Nanobody edits against a Flavobacteriales rhodanese domain-containing protein

The target was a rhodanese domain-containing protein from Flavobacteriales.

Target sequence: MGNKLGLTIALGVGLFFTSCQTNQVEQVITVDEIQQIIVSLNNVDLVDLSDRSNILIDVRTPEEYAEGHVPGAINLNVKDDNFSKNVAELDSTKNYYIYCRSGVRAKSAEAIMLENNLKSVHTFQDGMLTYKGQIEK

Starting nanobody: QVQLVEYGGGSVQAGGYLRLSCVASGSISSILVMGWYRQAPGKERELVASIFSNGLTLYADSVKGRFTISRDNAKNTVYLQMNSLKPEDTAVYYCAAILRGGFTYSYWGQGTQVTVSS

Predicted starting complex, target first:
């Protein structure tokens, strides 16, 4: 009971990703700070990619991916006409972490992935535009 | 399916020390962030300190330099060492957790009272 109340006062951050929020003007900065850490690609090391149940997906174009991507990411282009089909072939028991250049394409990919019954889909809200970590080619 | 239980609360004089512990049980491999929050009477619950699965820590400005959060993975326990306690630190302290894939705290402990007298 304390968990939902605390979040509601601090938020709208979980819902915030879906609602237009808005911030509220009260002292929510510490909750926002934690959430901004969690949703930033610059903190991708919070995801244990040595665990094979955790899959990092770059949803940008193959050309963007080839120019440089986060180490360990696979490429699944959200703009590909076959994206939904490719998503339907993914193992639904795994945890998917997705990113793009700025967060916009990743949000679209998330919607399609959830529609295809993937239950554990986690979208970074930034992307390669502001990413400062290691690059793999 | 995570349970959090706080220990270590009590009464102490200003300038004193307490160590709180939060023991996690259940599906604990999924925990991404554990943190301590506090709520004084008539106030909103506020973040005190957090520790992330990668070891990153975060502190409220009001406790920096006085409080230290740490983790013992073998015991599934997070500690809050509270030094140089002040009367304004008086509150109920809650442990909370965010699971992997979550963006909000999913689990809260019942709280432990800390009282700091002048």
């Amino acid at each position: 009971m304390g968990n939902k109340l605390g979040l509601t006062i601090a938020l709208g951050v979980g819902l915030f990703f879906t609602s237009c929020q808005t911030n509220q003007v009260e002292q929510v900065i510490t909750v926002d700070e934690i959430q901004q850490i969690i949703v930033s690609l610059n903190n991708v090391d919070l995801v244990d990619l040595s665990d094979r149940s955790n899959i990092l997906i770059d949803v940008r174009t193959p050309e963007e991916y080839a120019e440089g991507h986060v180490p360990g990411a696979i490429n699944l282009n959200v703009k590909d006409d076959n994206f939904s089909k490719n998503v339907a072939e993914l193992d639904s028991t795994k945890n998917y972490y997705i990113y793009c250049r700025s967060g916009v394409r990743a949000k679209s990919a998330e919607a399609i992935m959830l529609e295809n019954n993937l239950k554990s889909v986690h979208t970074f809200q930034d992307g390669m535009l502001t990413y400062k970590g290691q690059i793999e080619k | 399916q995570v349970q959090l239980v706080e220990y270590g609360g009590g009464s102490v004089q200003a300038g004193g020390y307490l160590r709180l512990s939060c023991v996690a049980s259940g599906s604990i491999s999924s925990i991404l962030v554990m943190g301590w929050y506090r709520q004084a009477p008539g106030k909103e619950r506020e973040l005190v300190a957090s520790i992330f699965s990668n070891g990153l820590t975060l502190y409220a400005d009001s406790v920096k330099g006085r409080f230290t959060i740490s983790r013992d993975n073998a015991k599934n326990t997070v500690y809050l060492q509270m030094n140089s306690l002040k009367p304004e630190d008086t509150a109920v302290y809650y442990c909370a957790a965010i699971l992997r894939g979550g963006f909000t705290y999913s689990y809260w402990g019942q709280g432990t009272q800390v009282t700091v007298s002048s």

Every structure and effect on binding below was computed rather than measured, so treat each as a plausible estimate.

1. Changing nanobody Ser50 to Gly, Ser53 to Gln and Ser106 to Asp left predicted binding about the same. Gln53 hydrogen-bonded to the backbone of target Asp48, but the nanobody shifted, and its Arg100 lost a hydrogen bond to the backbone of target Leu46. Gains and losses may have cancelled. The starting design remained the incumbent, the best so far and the basis for the next variant.

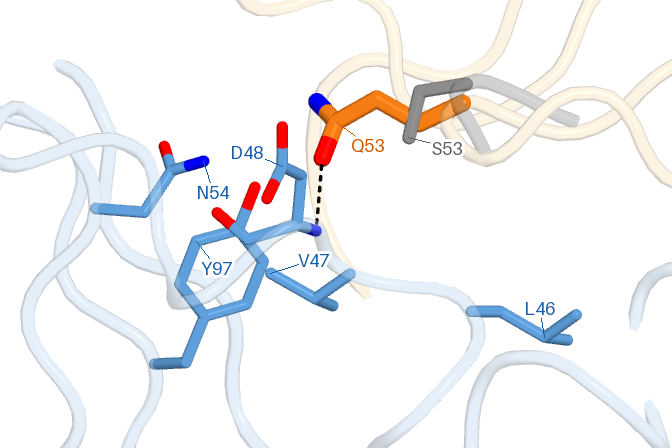
Ser53 to Gln, with the old side chain gray, the new one orange, and target residues including Leu46 and Asp48 blue. In every panel, a dashed line is a polar contact in that particular model; only those that persist from model to model count as bonds in the text.

2. Phe52 to His was predicted to weaken binding greatly. This CDR2 phenylalanine had rested against Ile34, Ile37 and Leu46, all in target helices, and the variant could not be placed reliably. A smaller, more polar ring probably suited that greasy patch poorly.

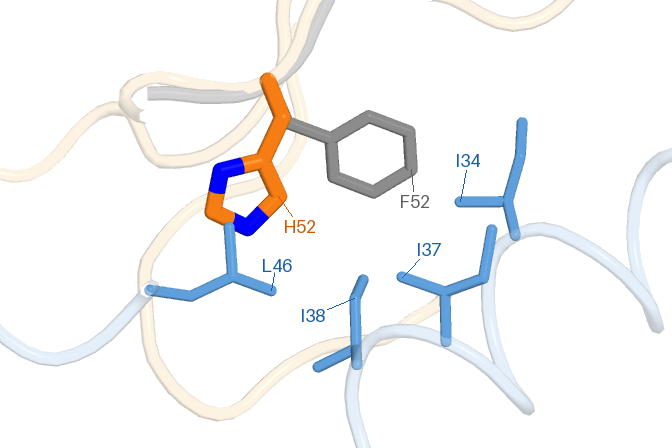
Phe52 to His, beside target Ile34, Ile37, Ile38 and Leu46.

3. Gly102 to Lys, Phe103 to Leu and Thr104 to Ser together ranked lower, with no dependable binding mode. Of these CDR3 residues, only Phe103 had made steady contact, lying against target Ile38 and hydrogen-bonding through its backbone to target Gln35. Altered packing or a changed loop shape could have been responsible.

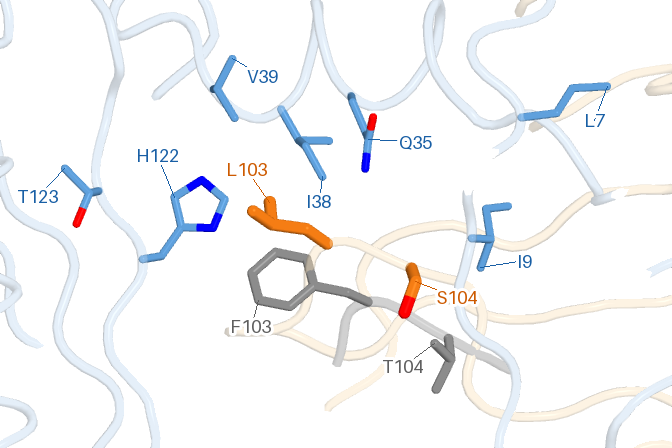
Phe103 to Leu and Thr104 to Ser, near target Gln35, Ile38 and Val39.

4. With Phe52 to Trp and Tyr105 to Arg, the nanobody was predicted to bind worse, and its placement became uncertain. Tryptophan may have been too bulky for the spot among target Ile34, Ile37 and Leu46. However, arginine also put a charge where Tyr105 had grazed target Ile34.

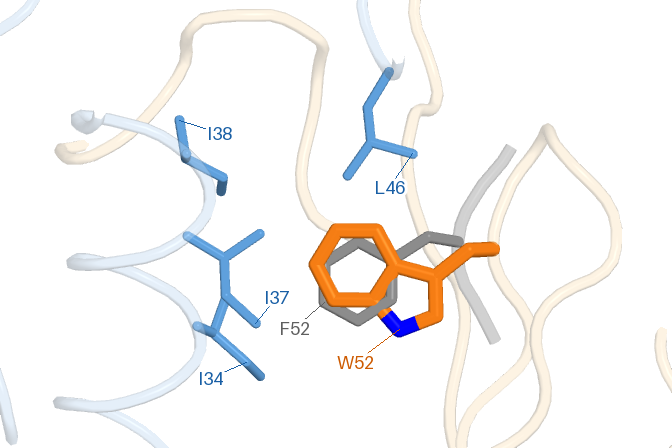
Phe52 to Trp, with target Ile34, Ile37, Ile38 and Leu46.

5. Ile98 to Arg plus Gly102 to Thr was predicted to impair binding, and no clear complex emerged. Ile98 had leaned on target Ile38, a hydrophobic partner unlikely to welcome a charge. Gly102 had lacked a steady contact, though its flexibility may have mattered.

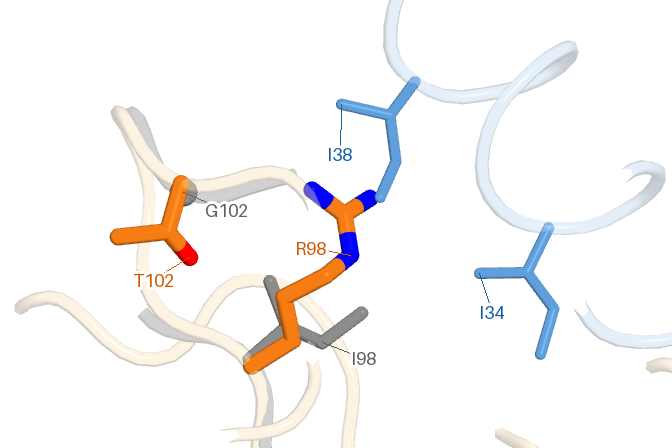
Ile98 to Arg and Gly102 to Thr, near target Ile34 and Ile38.

6. The variant with Phe52 to Tyr and Tyr107 to Gly ranked far lower and found no convincing position. Tyrosine added a hydroxyl to the ring facing target Ile34, Ile37 and Leu46, whose side chains cannot hydrogen-bond. Tyr107 had no lasting target contact, but removing it might have loosened CDR3.

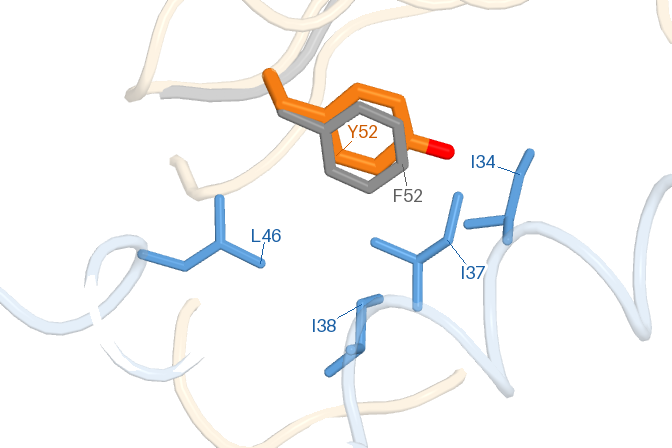
Phe52 to Tyr, beside target Ile34, Ile37, Ile38 and Leu46.

7. Arg100 to Lys with Thr104 to Ser was predicted to weaken binding, leaving the geometry in doubt. Arg100 had hydrogen-bonded to the backbone of target Leu46, while Thr104 had no regular partner. Lysine kept the charge but perhaps lacked arginine's reach.

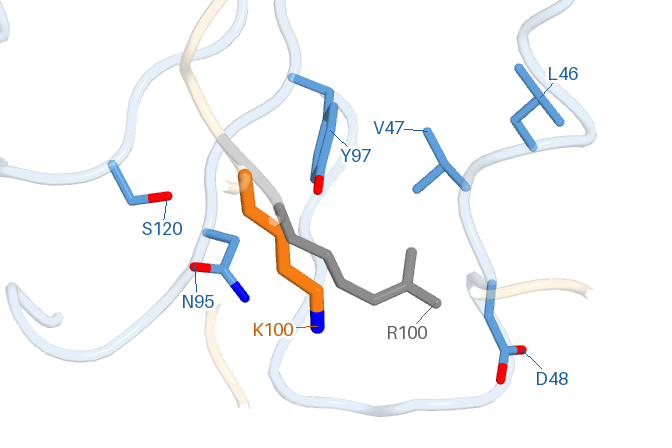
Arg100 to Lys, near target Leu46, Val47 and Asp48.

8. Ser50 to Val was predicted to strengthen binding, and this variant became the incumbent. Serine had only brushed target Ile34, whereas valine settled against it as the nanobody shifted. Replacing a hydroxyl with a compact nonpolar group likely matched the isoleucine better.

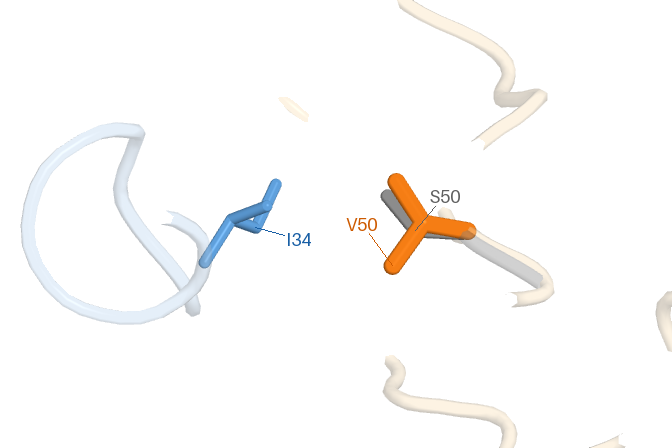
Ser50 to Val, beside target Ile34.

9. Phe52 to Tyr with Arg100 to His ranked far below the new incumbent, without a trustworthy placement. The hydroxyl again threatened the packing against target Ile34, Ile37 and Leu46, and histidine was probably too short to keep arginine's hydrogen bond to the target Leu46 backbone.

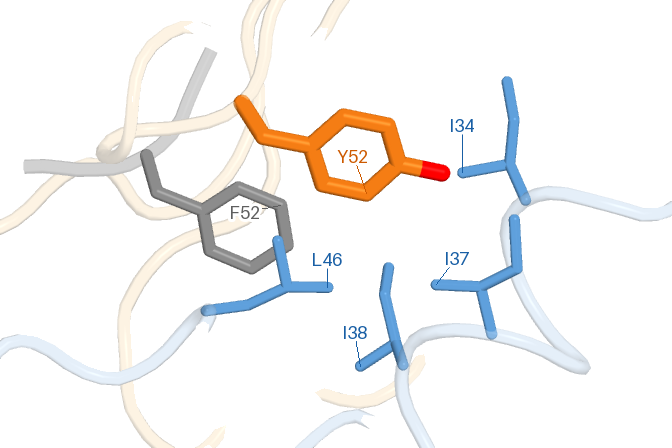
Phe52 to Tyr, with target Ile34, Ile37, Ile38 and Leu46.

10. Leu32 to Asn, Val50 to Pro and Tyr59 to Asp were predicted to impair binding severely, and the complex was poorly defined. Leu32 in CDR1 had covered target Ile38 and Leu46, and Val50 had met target Ile34. A polar amide on that surface or a proline distorting CDR2 could explain the drop, though an indirect effect of losing Tyr59 was also possible.

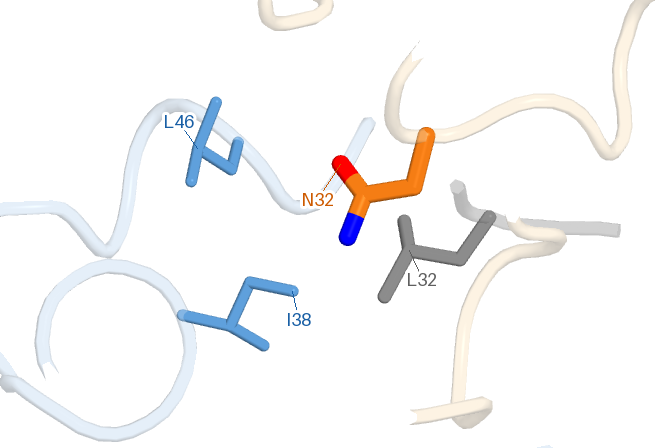
Leu32 to Asn, beside target Ile38 and Leu46.

11. Leu32 to Ile, Phe103 to Tyr and Tyr105 to Phe were predicted to improve binding greatly, and all were carried forward. Phe105 pressed against target Ile34, which tyrosine had hardly reached, plausibly because shedding the hydroxyl suited that nonpolar surface. Tyr103 added target Ile38 to the incumbent's contacts with target Gln35 and Val39, while Ile32 kept target Ile38 but left Leu46. The nanobody also moved, bringing its Val50 onto target Ile29 and its framework Asp61 into a backbone-to-backbone hydrogen bond with target Gln27, although its Arg100 lost the bond to target Leu46. No single edit could be credited.

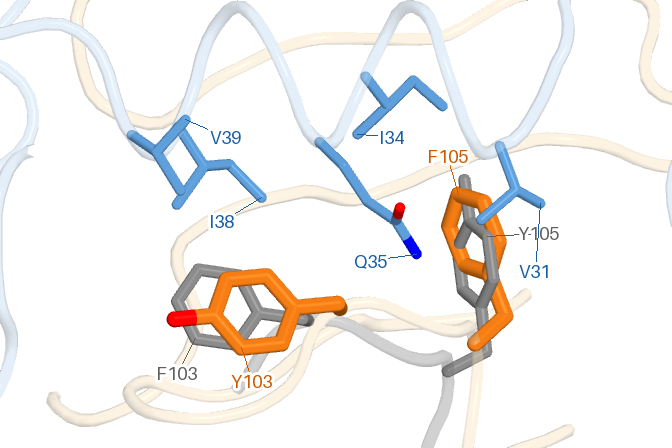
Phe103 to Tyr and Tyr105 to Phe, near target Ile34, Gln35, Ile38 and Val39.

12. With Val50 to Phe and Leu58 to Tyr, the nanobody was predicted to bind much worse and had no clear orientation. Both original residues had touched target Ile29, with Val50 also meeting target Ile34 and Leu58 meeting target Glu33. The aromatic replacements may have overcrowded this area.

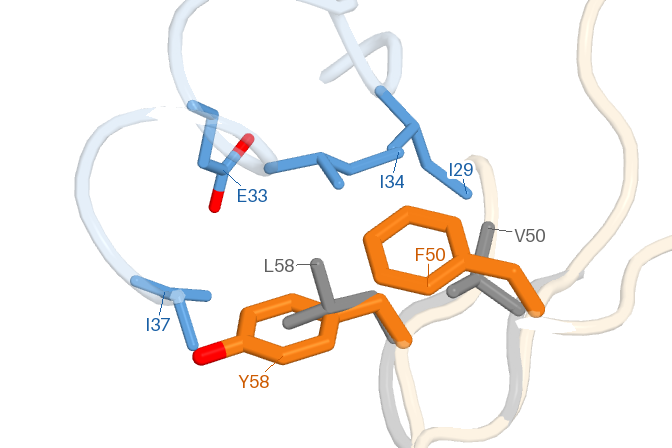
Val50 to Phe and Leu58 to Tyr, near target Ile29, Glu33 and Ile34.

13. Asn54 to Leu ranked far lower, with no reliable fit to the target. The asparagine had hydrogen-bonded to target Asp45 while nestling against it and target Leu46. Leucine is similar in size but cannot donate that bond, and presumably made a poor neighbour for the carboxylate.

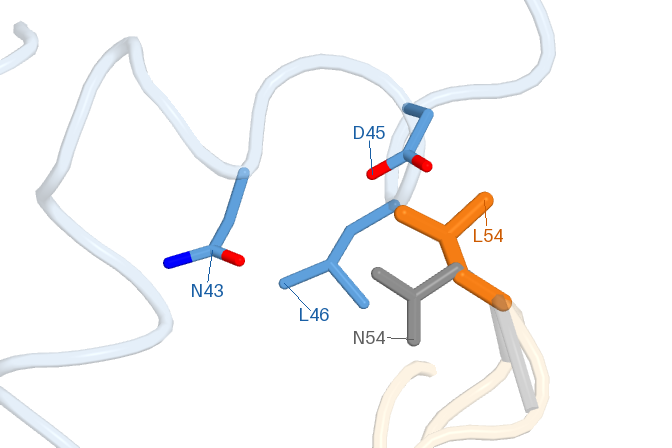
Asn54 to Leu, beside target Asn43, Asp45 and Leu46.

14. Phe52 to Tyr, Tyr59 to Lys and Gly102 to Ser were predicted to weaken binding sharply, leaving the arrangement unresolved. Tyr59 and Gly102 had only skimmed target Ile29 and Ile38, respectively. Suspicion again fell on a hydroxyl facing target Ile34, Ile37 and Leu46, although Tyr52 had not been tried alone.

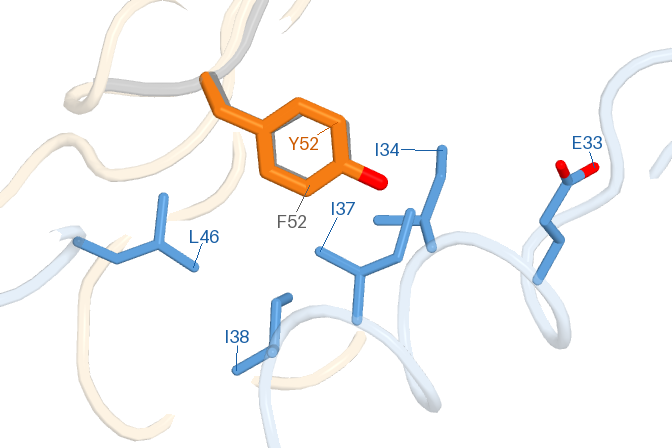
Phe52 to Tyr, near target Glu33, Ile34, Ile37 and Leu46.

15. Ser53 to Val with Tyr103 to Lys ranked higher and became the incumbent. Val53 traded serine's hydrogen bond to the backbone of target Leu46 for nonpolar contact with that residue. Lys103 gave up the ring's packing but kept the backbone hydrogen bond to target Gln35. Nanobody Gly102 now bonded to Gln35 too, Ile32 reached target Leu46 and Leu58 reached target Ile37, while Val50 slipped off target Ile34. The gain may have come from this wider adjustment.

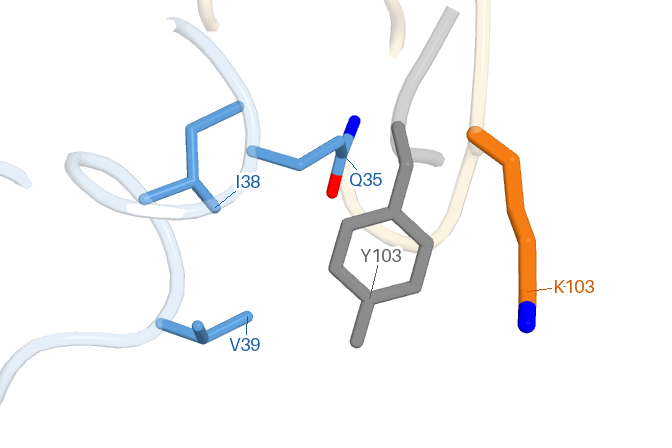
Tyr103 to Lys, beside target Gln35, Ile38 and Val39.

16. Asn54 to Ile was predicted to impair binding heavily, and no credible placement remained. Like leucine, isoleucine could not hydrogen-bond to target Asp45, which reinforced the inference that this position needed a polar side chain.

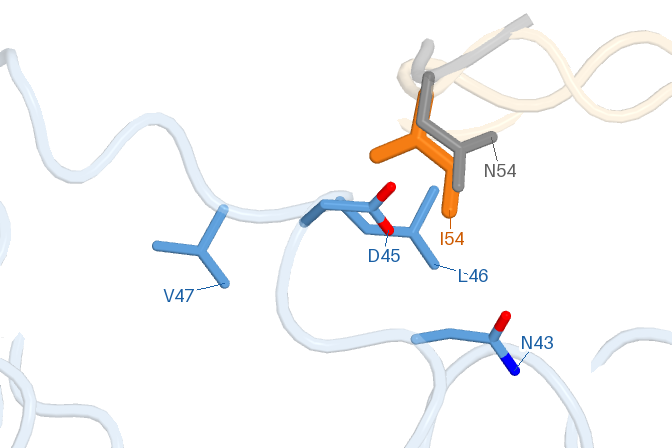
Asn54 to Ile, with target Asn43, Asp45, Leu46 and Val47.

17. The Val50 to Ile variant was predicted to bind worse. The longer side chain met target Ile34 instead of Ile29, and nanobody Val33 lost its own contact with Ile34. Even one extra carbon seemed enough to displace a neighbour.

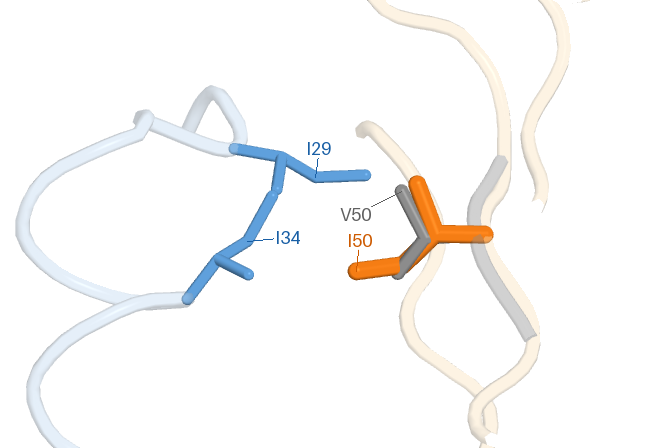
Val50 to Ile, beside target Ile29 and Ile34.

18. Val33 to Phe, Gly102 to Ala and Thr104 to Val ranked far lower and gave no well-defined complex. Val33 had sat against target Ile34, where a ring may not have fitted. Alanine could also have disturbed the Gly102 backbone bond to target Gln35, whereas Thr104 had made only glancing contact with target Val31 and Gln35.

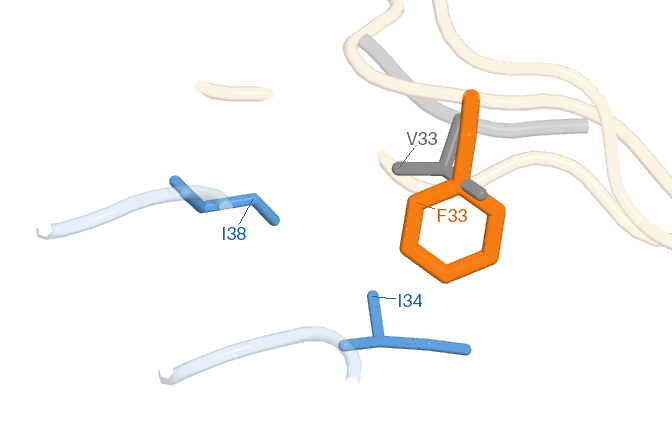
Val33 to Phe, near target Ile34 and Ile38.

The best design overall was variant 15, which was predicted to bind far better than the start. Its net edits were Leu32 to Ile, Ser50 to Val, Ser53 to Val, Phe103 to Lys and Tyr105 to Phe.

Final nanobody: QVQLVEYGGGSVQAGGYLRLSCVASGSISSIIVMGWYRQAPGKERELVAVIFVNGLTLYADSVKGRFTISRDNAKNTVYLQMNSLKPEDTAVYYCAAILRGGKTFSYWGQGTQVTVSS

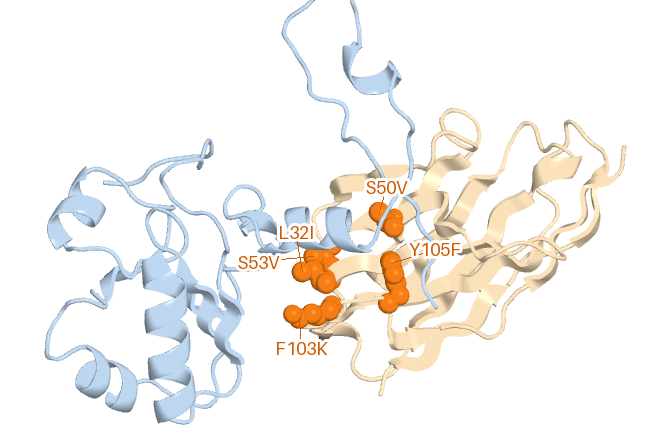
The final complex, with the target pale blue, the nanobody pale orange, and side chains that differ from the start as orange spheres.

The predictions favored closely fitted nonpolar side chains over target Ile29, Ile34, Ile37, Ile38 and Leu46. Nanobody Phe52 was central, supported by Ile32, Val33, Leu47, Val50, Val53, Leu56, Leu58 and Phe105. At position 50, valine outranked both polar serine and larger isoleucine.

Around that patch, the favored design made hydrogen bonds from Asn54 to target Asp45, from Arg100 once more to the target Leu46 backbone, and between the backbones of Asp61 and target Gln27. The backbones of Gly102 and Lys103 held target Gln35, and position 103 did not need a ring.

The clearest things to avoid, each predicted from a lone edit, were histidine at nanobody position 52, aliphatic side chains at 54 and isoleucine at 50. Combined edits argued less firmly against tyrosine or tryptophan at 52, aromatic rings at 33, 50 or 58, polar or charged residues at 32 or 98, and replacing Arg100 or Gly102.